# Designing a minibinder against a NUMOD4 motif-containing HNH endonuclease

The target is a NUMOD4 motif-containing HNH endonuclease from Bacillota.

Target sequence: MDEIWKPVTGYEGLYEVSNTGKVKSLKRTVKTYNDWDRTFNERLLTLHSSKLTKRHPKPMYHVELWKNNKRKVVSIHRLVAETFIPNPDGKPQVNHKDGNRANNSVENLEWVTCSENSKHAYRTGLAKPKRCKPIQGTNKITGSVVEFSSIEEAARTLKGNPDAIRSALKGRSTSSCGYYWKYIV

Starting binder sequence: SLEEKMFKIIQKIMFDLALKAIDKAEEKGNQAVVETLESIYIALLNSKDKDEFLGFAERLLEVIEENQ

Predicted structure:
């Protein structure tokens, strides 16, 4: 299969994602403080995985994207699916067909509902997802934005308490884990 | 003003520090740190005001300390 690269939506000219689950930052030339050119080379991005715990024994892989001085932590499987797989029904989650979270090739990914994902995870021995409403966090200090497919994903990735994130989303607290939270869509 | 001159000196120091940190991380082969530092450098360049600049400068110092 030929490797195809496309711009990450909303990050045109900054990042590209491949149909094989790779992400790269594009070459950038900036003027330094002394008015010299500095070139930052094109780079394959380093994958970040969640720490494995007894409750989270399978890693999820992420990358950090930057735009307009804001950092966004994004799941690789969502980047691939959002870029290469049409989602006319607006399904909220992306599933790994073979259950292997490291296999982010487009052929292994599909858009799913919470019910569909729960049934697939149950049949394959994967954990049951509990919540499927995507959320966005804005860092209180830097304004950096993070997005997650669920409260549980956010809590796992940020090593935080999902109940604290729920409280912030419901307005019982202003923030949680250093972020302001809201639902997407 | 003296305050404006002092801030410009701070900016020069932070830009020089960021470029040195990038070069050091490249020498060590620590690509994840290089990616982060390059993004911070660009954020320093594009900061809209002193508060935003100082916020990214603080982040720069944290990354350097974490990856000595």

All structures and binding effects described here are predicted by computation rather than measured in a laboratory.

## Trial 1. A32E+E58I+R59Y

A32E+E58I+R59Y gives a predicted gain and becomes the incumbent. On helix 2, binder E32 keeps alanine's contact with target T46 and adds a hydrogen bond to target H48. On helix 3, Y59 lies against target W66 and R71, where arginine had no steady partner. An aromatic ring plausibly suits these neighbours better than another positive charge, although the replacements cannot be credited separately. Binder position 58 makes no lasting contact.

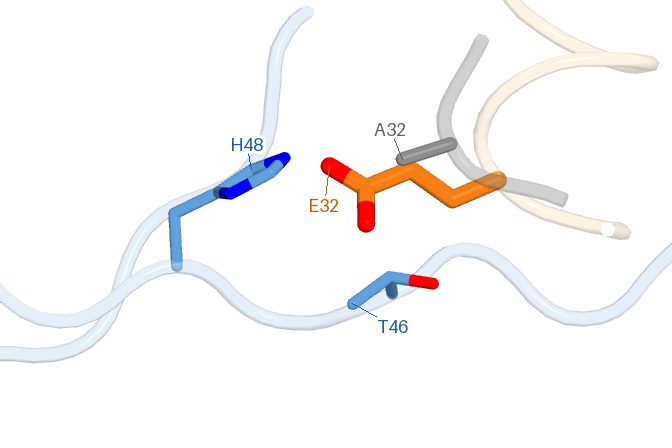
A32E near target T46 and H48, with the old side chain in gray, the new one in orange and target residues in blue. Dashes in these pictures mark polar contacts in a single prediction; the text counts only contacts that most of the models share.

## Trial 2. Y41W

Y41W brings a large predicted loss. The helix 2 tyrosine rests on target V30 and F40, and tryptophan extends to target T32 and R38 as well. However, binder I22 loses target F40, and binder D23 loses its salt bridge to target R38. The larger ring appears to crowd helix 1 away from its partners.

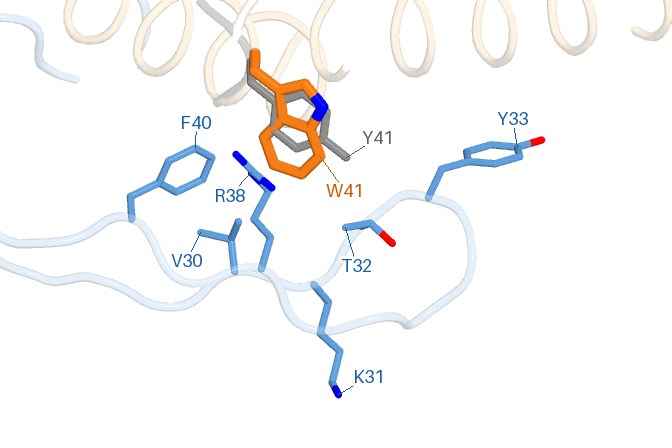
Y41W among target V30, T32, R38 and F40.

## Trial 3. N30D+Q31N

With N30D+Q31N the design is more likely to bind, by the model, and both replacements are carried forward. Binder Q31 hydrogen-bonds to target R43; the shorter N31 leans against it and bonds to the backbone of target L44. Loop residue D30 has no steady contact here. Binder E32 gains a salt bridge to target K58, and binder E35 gains hydrogen bonds to target Y15 and S25, suggesting that helix 2 is better seated.

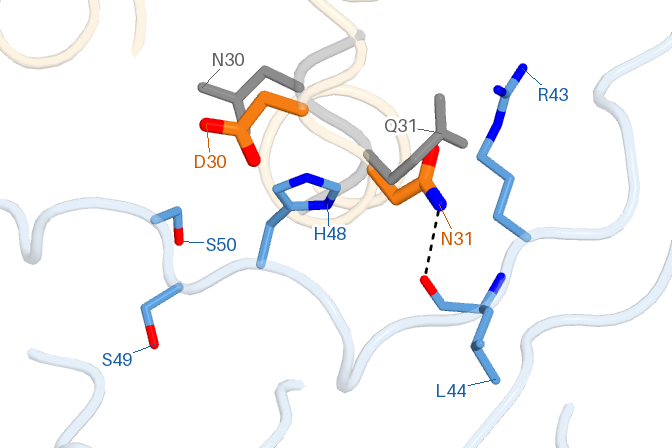
N30D+Q31N near target R43 and L44, with the old binder laid onto the new pose.

## Trial 4. E32L+A43H+E52S

A large predicted loss follows E32L+A43H+E52S. The model cannot place this binder reliably, so there are no new contacts to explain the result. Leucine cannot reproduce binder E32's salt bridge to target K58, and histidine adds bulk where binder A43 meets target N69, which binder E52 only grazes. Which replacement matters is unresolved.

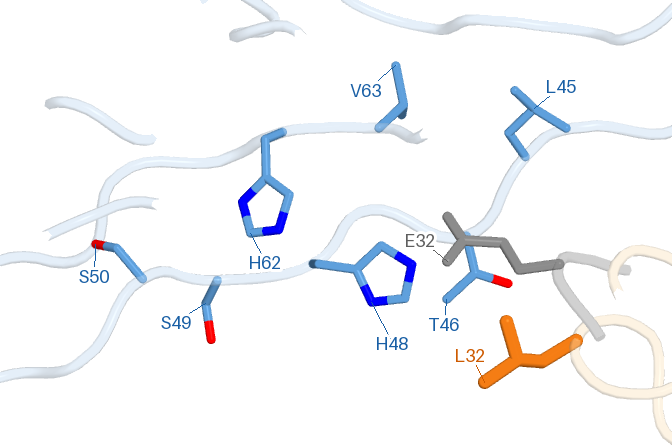
E32L with target L45, T46 and H48.

## Trial 5. E66D

E66D leaves predicted binding essentially unchanged, and the incumbent stays. Near the end of helix 3, either acid touches target T53 and hydrogen-bonds to the backbone of target K54. The shorter side chain apparently has sufficient reach.

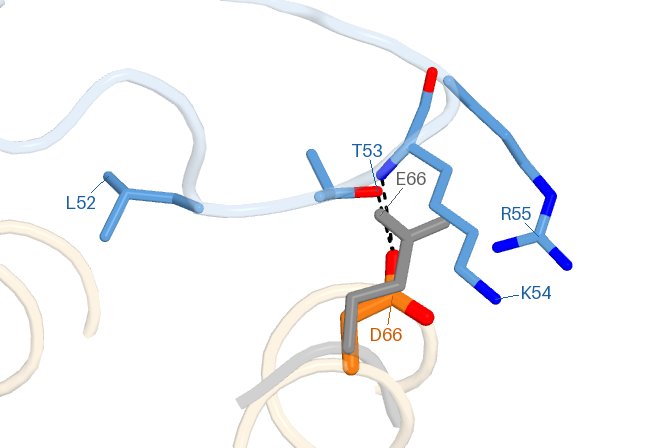
E66D beside target T53 and K54.

## Trial 6. S39P+I42L+A43N

S39P+I42L+A43N makes the design less likely to bind, by the model. Local contacts survive: binder P39 meets target W66, binder L42 covers target R28, V30 and F40, and binder N43 retains target N69 while adding W66. Yet the pose shifts, breaking the links from binder E32 to target K58 and binder E35 to target Y15. Proline, which lacks a backbone amide hydrogen, may distort helix 2.

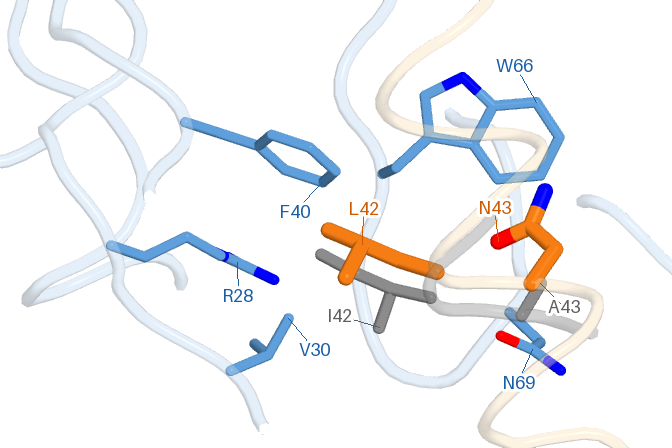
I42L+A43N with target R28, V30, F40, W66 and N69.

## Trial 7. E32D+V34W

The result of E32D+V34W is a predicted loss. Binder D32 preserves the salt bridge to target K58 and hydrogen-bonds to target T46. Binder W34 touches target R43 as valine does, but that arginine loses its salt bridge with binder E26 and forms one with binder E35. The bulky indole may disturb the arrangement around it.

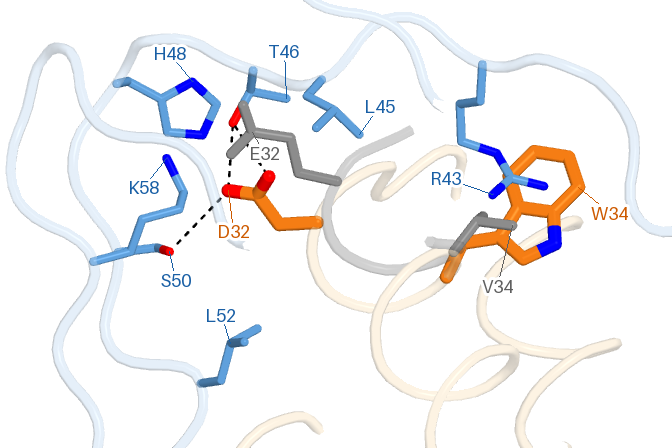
E32D+V34W near target R43, T46 and K58.

## Trial 8. E32F+V33N+I58W

By the model, E32F+V33N+I58W is much less likely to bind. Binder F32 trades the salt bridge with target K58 for contact with target T46 and H48, while binder N33 and W58 find no steady partner. Hydrogen bonds from binder N31 to target L44 and binder E35 to target Y15 disappear. The ring may unsettle this polar patch, though effects on the binder's own fold are also possible.

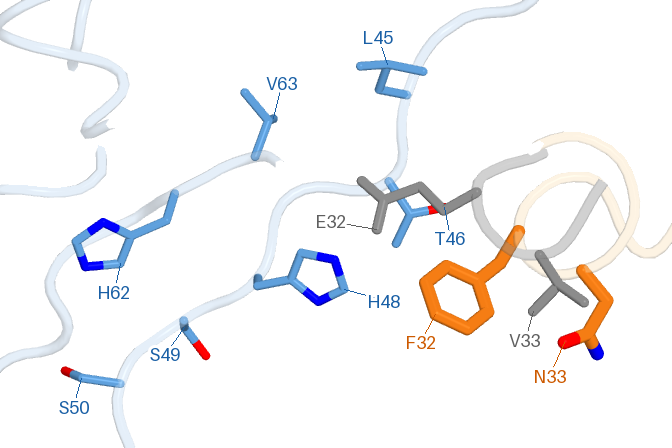
E32F+V33N near target L45, T46 and H48.

## Trial 9. Y59H

Y59H produces a predicted loss. In the incumbent, binder Y59 nestles among target H56, W66 and R71 and hydrogen-bonds to target E64 and R71. Histidine only brushes target W66 and R71. This isolated replacement suggests that tyrosine's larger ring and far-reaching hydroxyl help anchor helix 3.

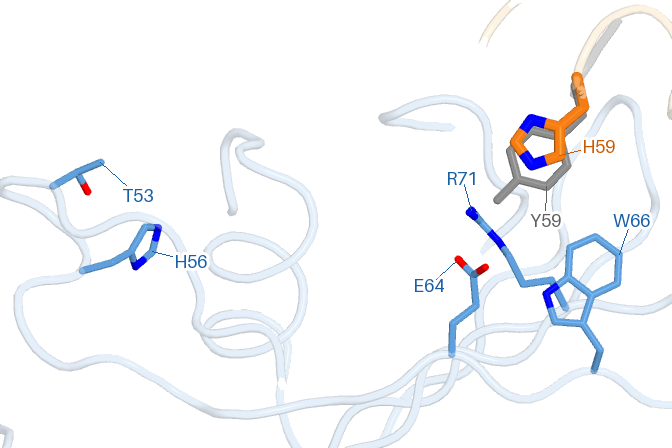
Y59H among target H56, E64, W66 and R71.

## Trial 10. E32A+V33T+E66K

For E32A+V33T+E66K, the model predicts a loss. Binder A32 touches target T46 but cannot pair with target K58, and binder position 33 remains without a partner. Binder K66 gives up glutamate's contacts with target T53 and K54. A positive charge is plausibly unwelcome beside target K54 and R55, although it is not tested alone.

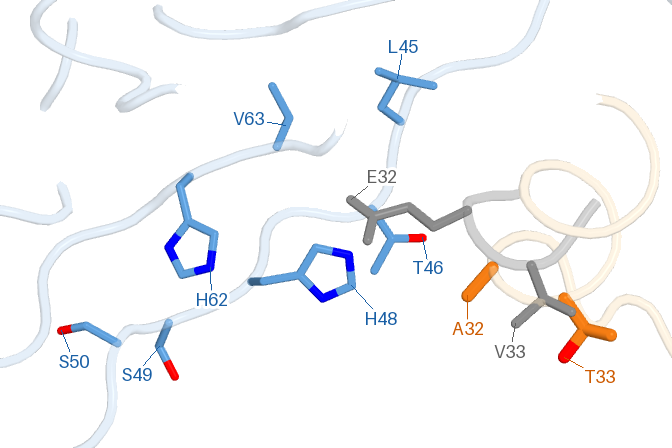
E32A+V33T near target L45 and T46.

## Trial 11. S39K+L45Y

S39K+L45Y is less likely to bind than the incumbent, by the model. Binder K39 stays against target W66 and adds a hydrogen bond to the backbone of target E64. Further along helix 2, tyrosine exchanges leucine's contacts with target V30 and Y33 for target K31. Polar links to target Y15, Y33 and K58 also vanish, so the larger side chains may fit at their neighbours' expense.

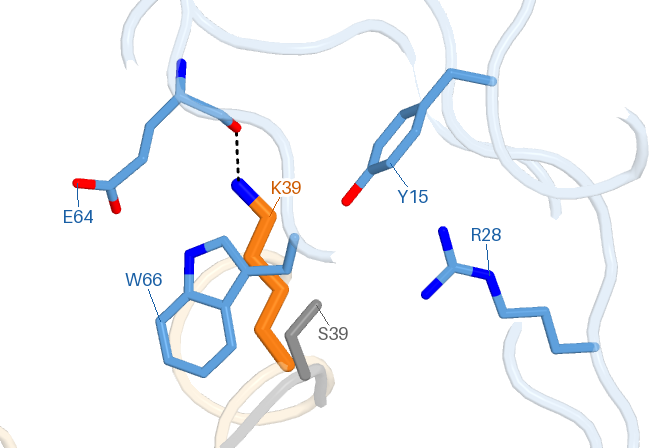
S39K with target Y15, R28, E64 and W66.

## Trial 12. L19Q+D30E+T36I

L19Q+D30E+T36I leads to a large predicted loss. On helix 1, Q19 hydrogen-bonds to target R38, which leucine scarcely reaches, while binder position 30 stays unengaged. Isoleucine lacks the hydroxyl that suits binder T36 to hydrogen bonding with target E64. That bond is lost, along with binder I22's contact with target F40 and polar links to target Y15 and K58. Together, these losses may outweigh the new bond.

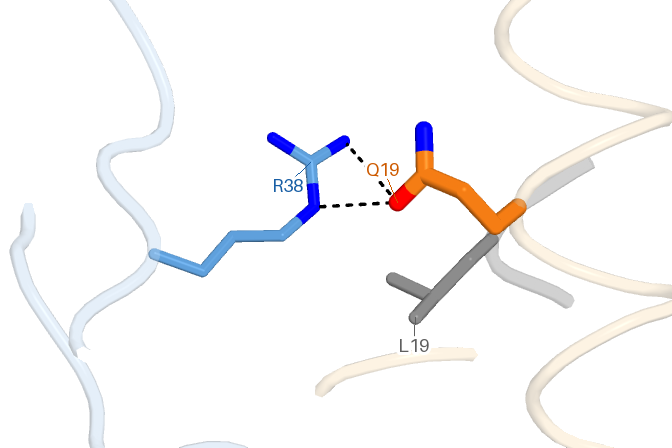
L19Q beside target R38.

## Trial 13. E32T

With E32T the design is about as likely to bind, by the model, and glutamate is retained. Threonine gives up the salt bridge to target K58 but hydrogen-bonds to target T46 and touches target L52. Either these contacts compensate or the bridge contributes little.

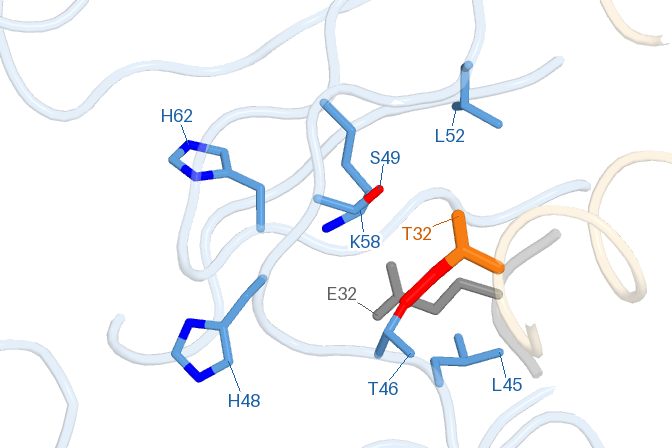
E32T near target T46, L52 and K58.

## Trial 14. L19F+E35D+F56Y

L19F+E35D+F56Y yields no clear predicted change and is not kept. Binder F19 spreads over target T32, R38 and F40, and binder Y56 adds a hydrogen bond to the backbone of target N69. The shorter binder D35 keeps its bonds to target S25 and R28 but loses target Y15. The effects may cancel, or each may be small.

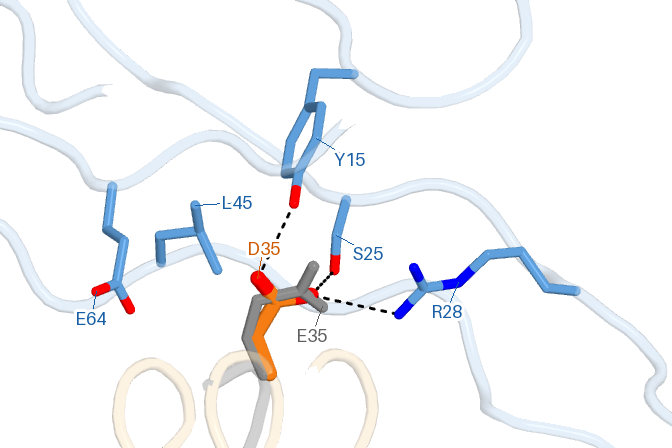
E35D among target Y15, S25, R28 and L45.

## Trial 15. V34T

V34T gives a predicted gain and joins the incumbent. Like valine, threonine rests against target R43. Binder E38 now lies against that arginine too, while binder E35 settles onto target Y15 and loses its hydrogen bond to target S25. A polar side chain of valine's size may better suit these charged surroundings, although no new hydrogen bond from threonine to the target explains the gain.

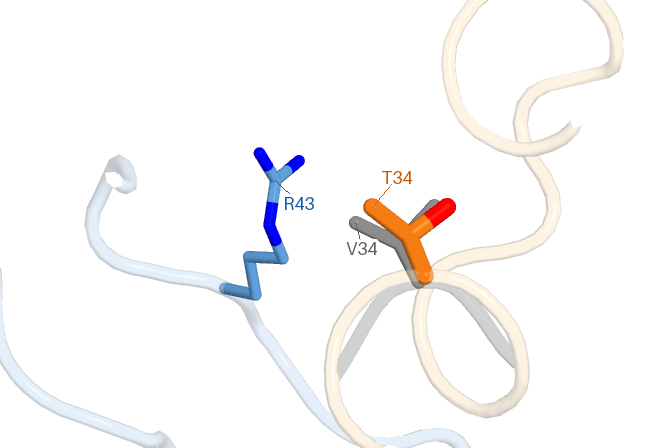
V34T beside target R43.

## Trial 16. E32A

Predicted binding holds level with E32A, so the incumbent stands. Binder E32 now hydrogen-bonds to target S49 and pairs with target K58, whereas alanine merely skims target L45. These polar contacts therefore appear dispensable, and losing the salt bridge is unlikely by itself to explain the earlier predicted losses.

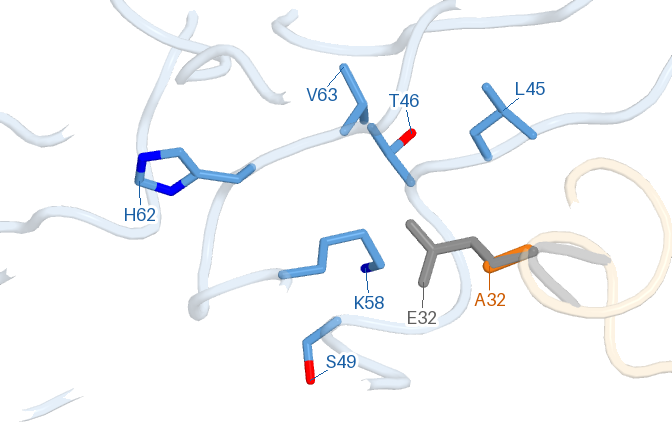
E32A near target L45, S49 and K58.

## Trial 17. T34W

T34W makes the design much less likely to bind, by the model. Tryptophan still touches target R43, but the arginine loses its salt bridge with binder E26 and its close packing with binder E38. The same bridge breaks in trial 7, supporting the inference that this site has little room for bulk.

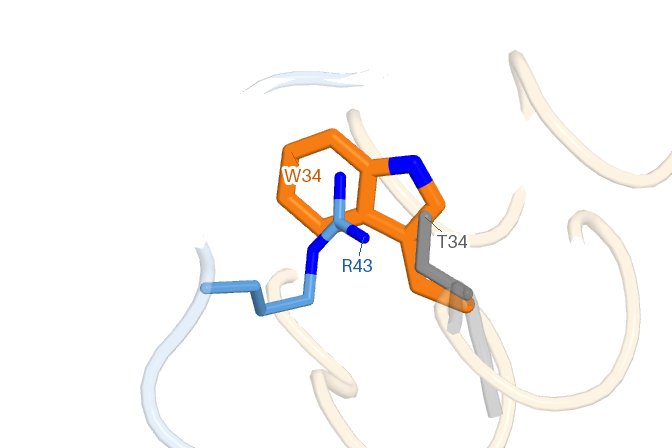
T34W beside target R43.

## Trial 18. L19E+A43K

L19E+A43K results in a large predicted loss. Binder E19, like leucine, hardly reaches target T32 and R38. Binder K43 gains contacts with target W66 and N68, but the backbone hydrogen bonds from binder positions 43 and 46 to target N69 disappear. The long lysine may prevent the close approach that alanine allows, though its effect is not isolated.

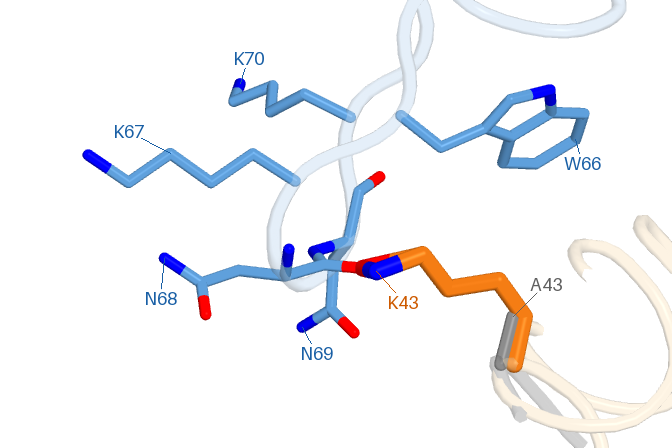
A43K near target W66, N68 and N69.

## What the target wants from a binder

The best design is the incumbent from trial 15. It carries N30D+Q31N+A32E+V34T+E58I+R59Y, which together give a large predicted gain over the start.

Final binder sequence: SLEEKMFKIIQKIMFDLALKAIDKAEEKGDNEVTETLESIYIALLNSKDKDEFLGFAIYLLEVIEENQ

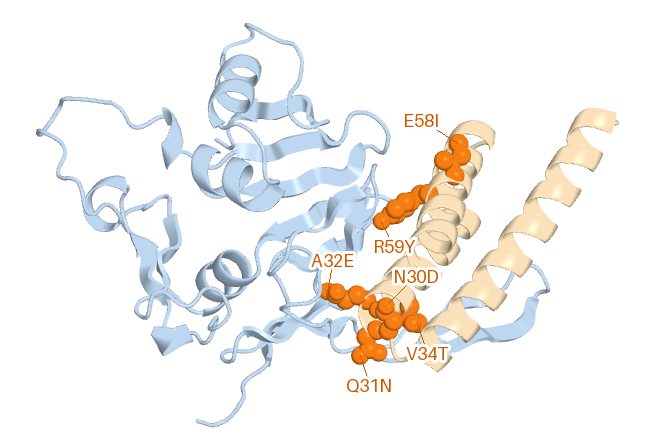
The final complex, with the target in pale blue, the binder in pale orange and side chains that differ from the start as orange spheres.

The predictions favor an interface centred on helix 2, with acids facing the target's basic residues. Binder D23 pairs with target R38, binder E26 and E38 with target R43, binder E35 with target R28, and binder E62 with target R55. In the final model, binder D30 also reaches target K51. Beside target R43, the favored binder residues are compact and polar: T34, and N31 in combination with D30. Binder position 32 accepts glutamate, threonine or alanine, and position 66 accepts either acid.

Nonpolar and aromatic side chains complete the modelled interface. Binder I22, Y41 and I42 gather around target F40, while binder F56 and Y59 lie against target W66, with tyrosine preferred to histidine at position 59.

The predictions disfavor tryptophan at binder positions 34 and 41. Less certainly, because the evidence comes from combined replacements, they disfavor proline or lysine at 39, larger residues at 43, isoleucine at 36 and lysine at 66. Overall, they favor side chains that fit without displacing their neighbours' contacts.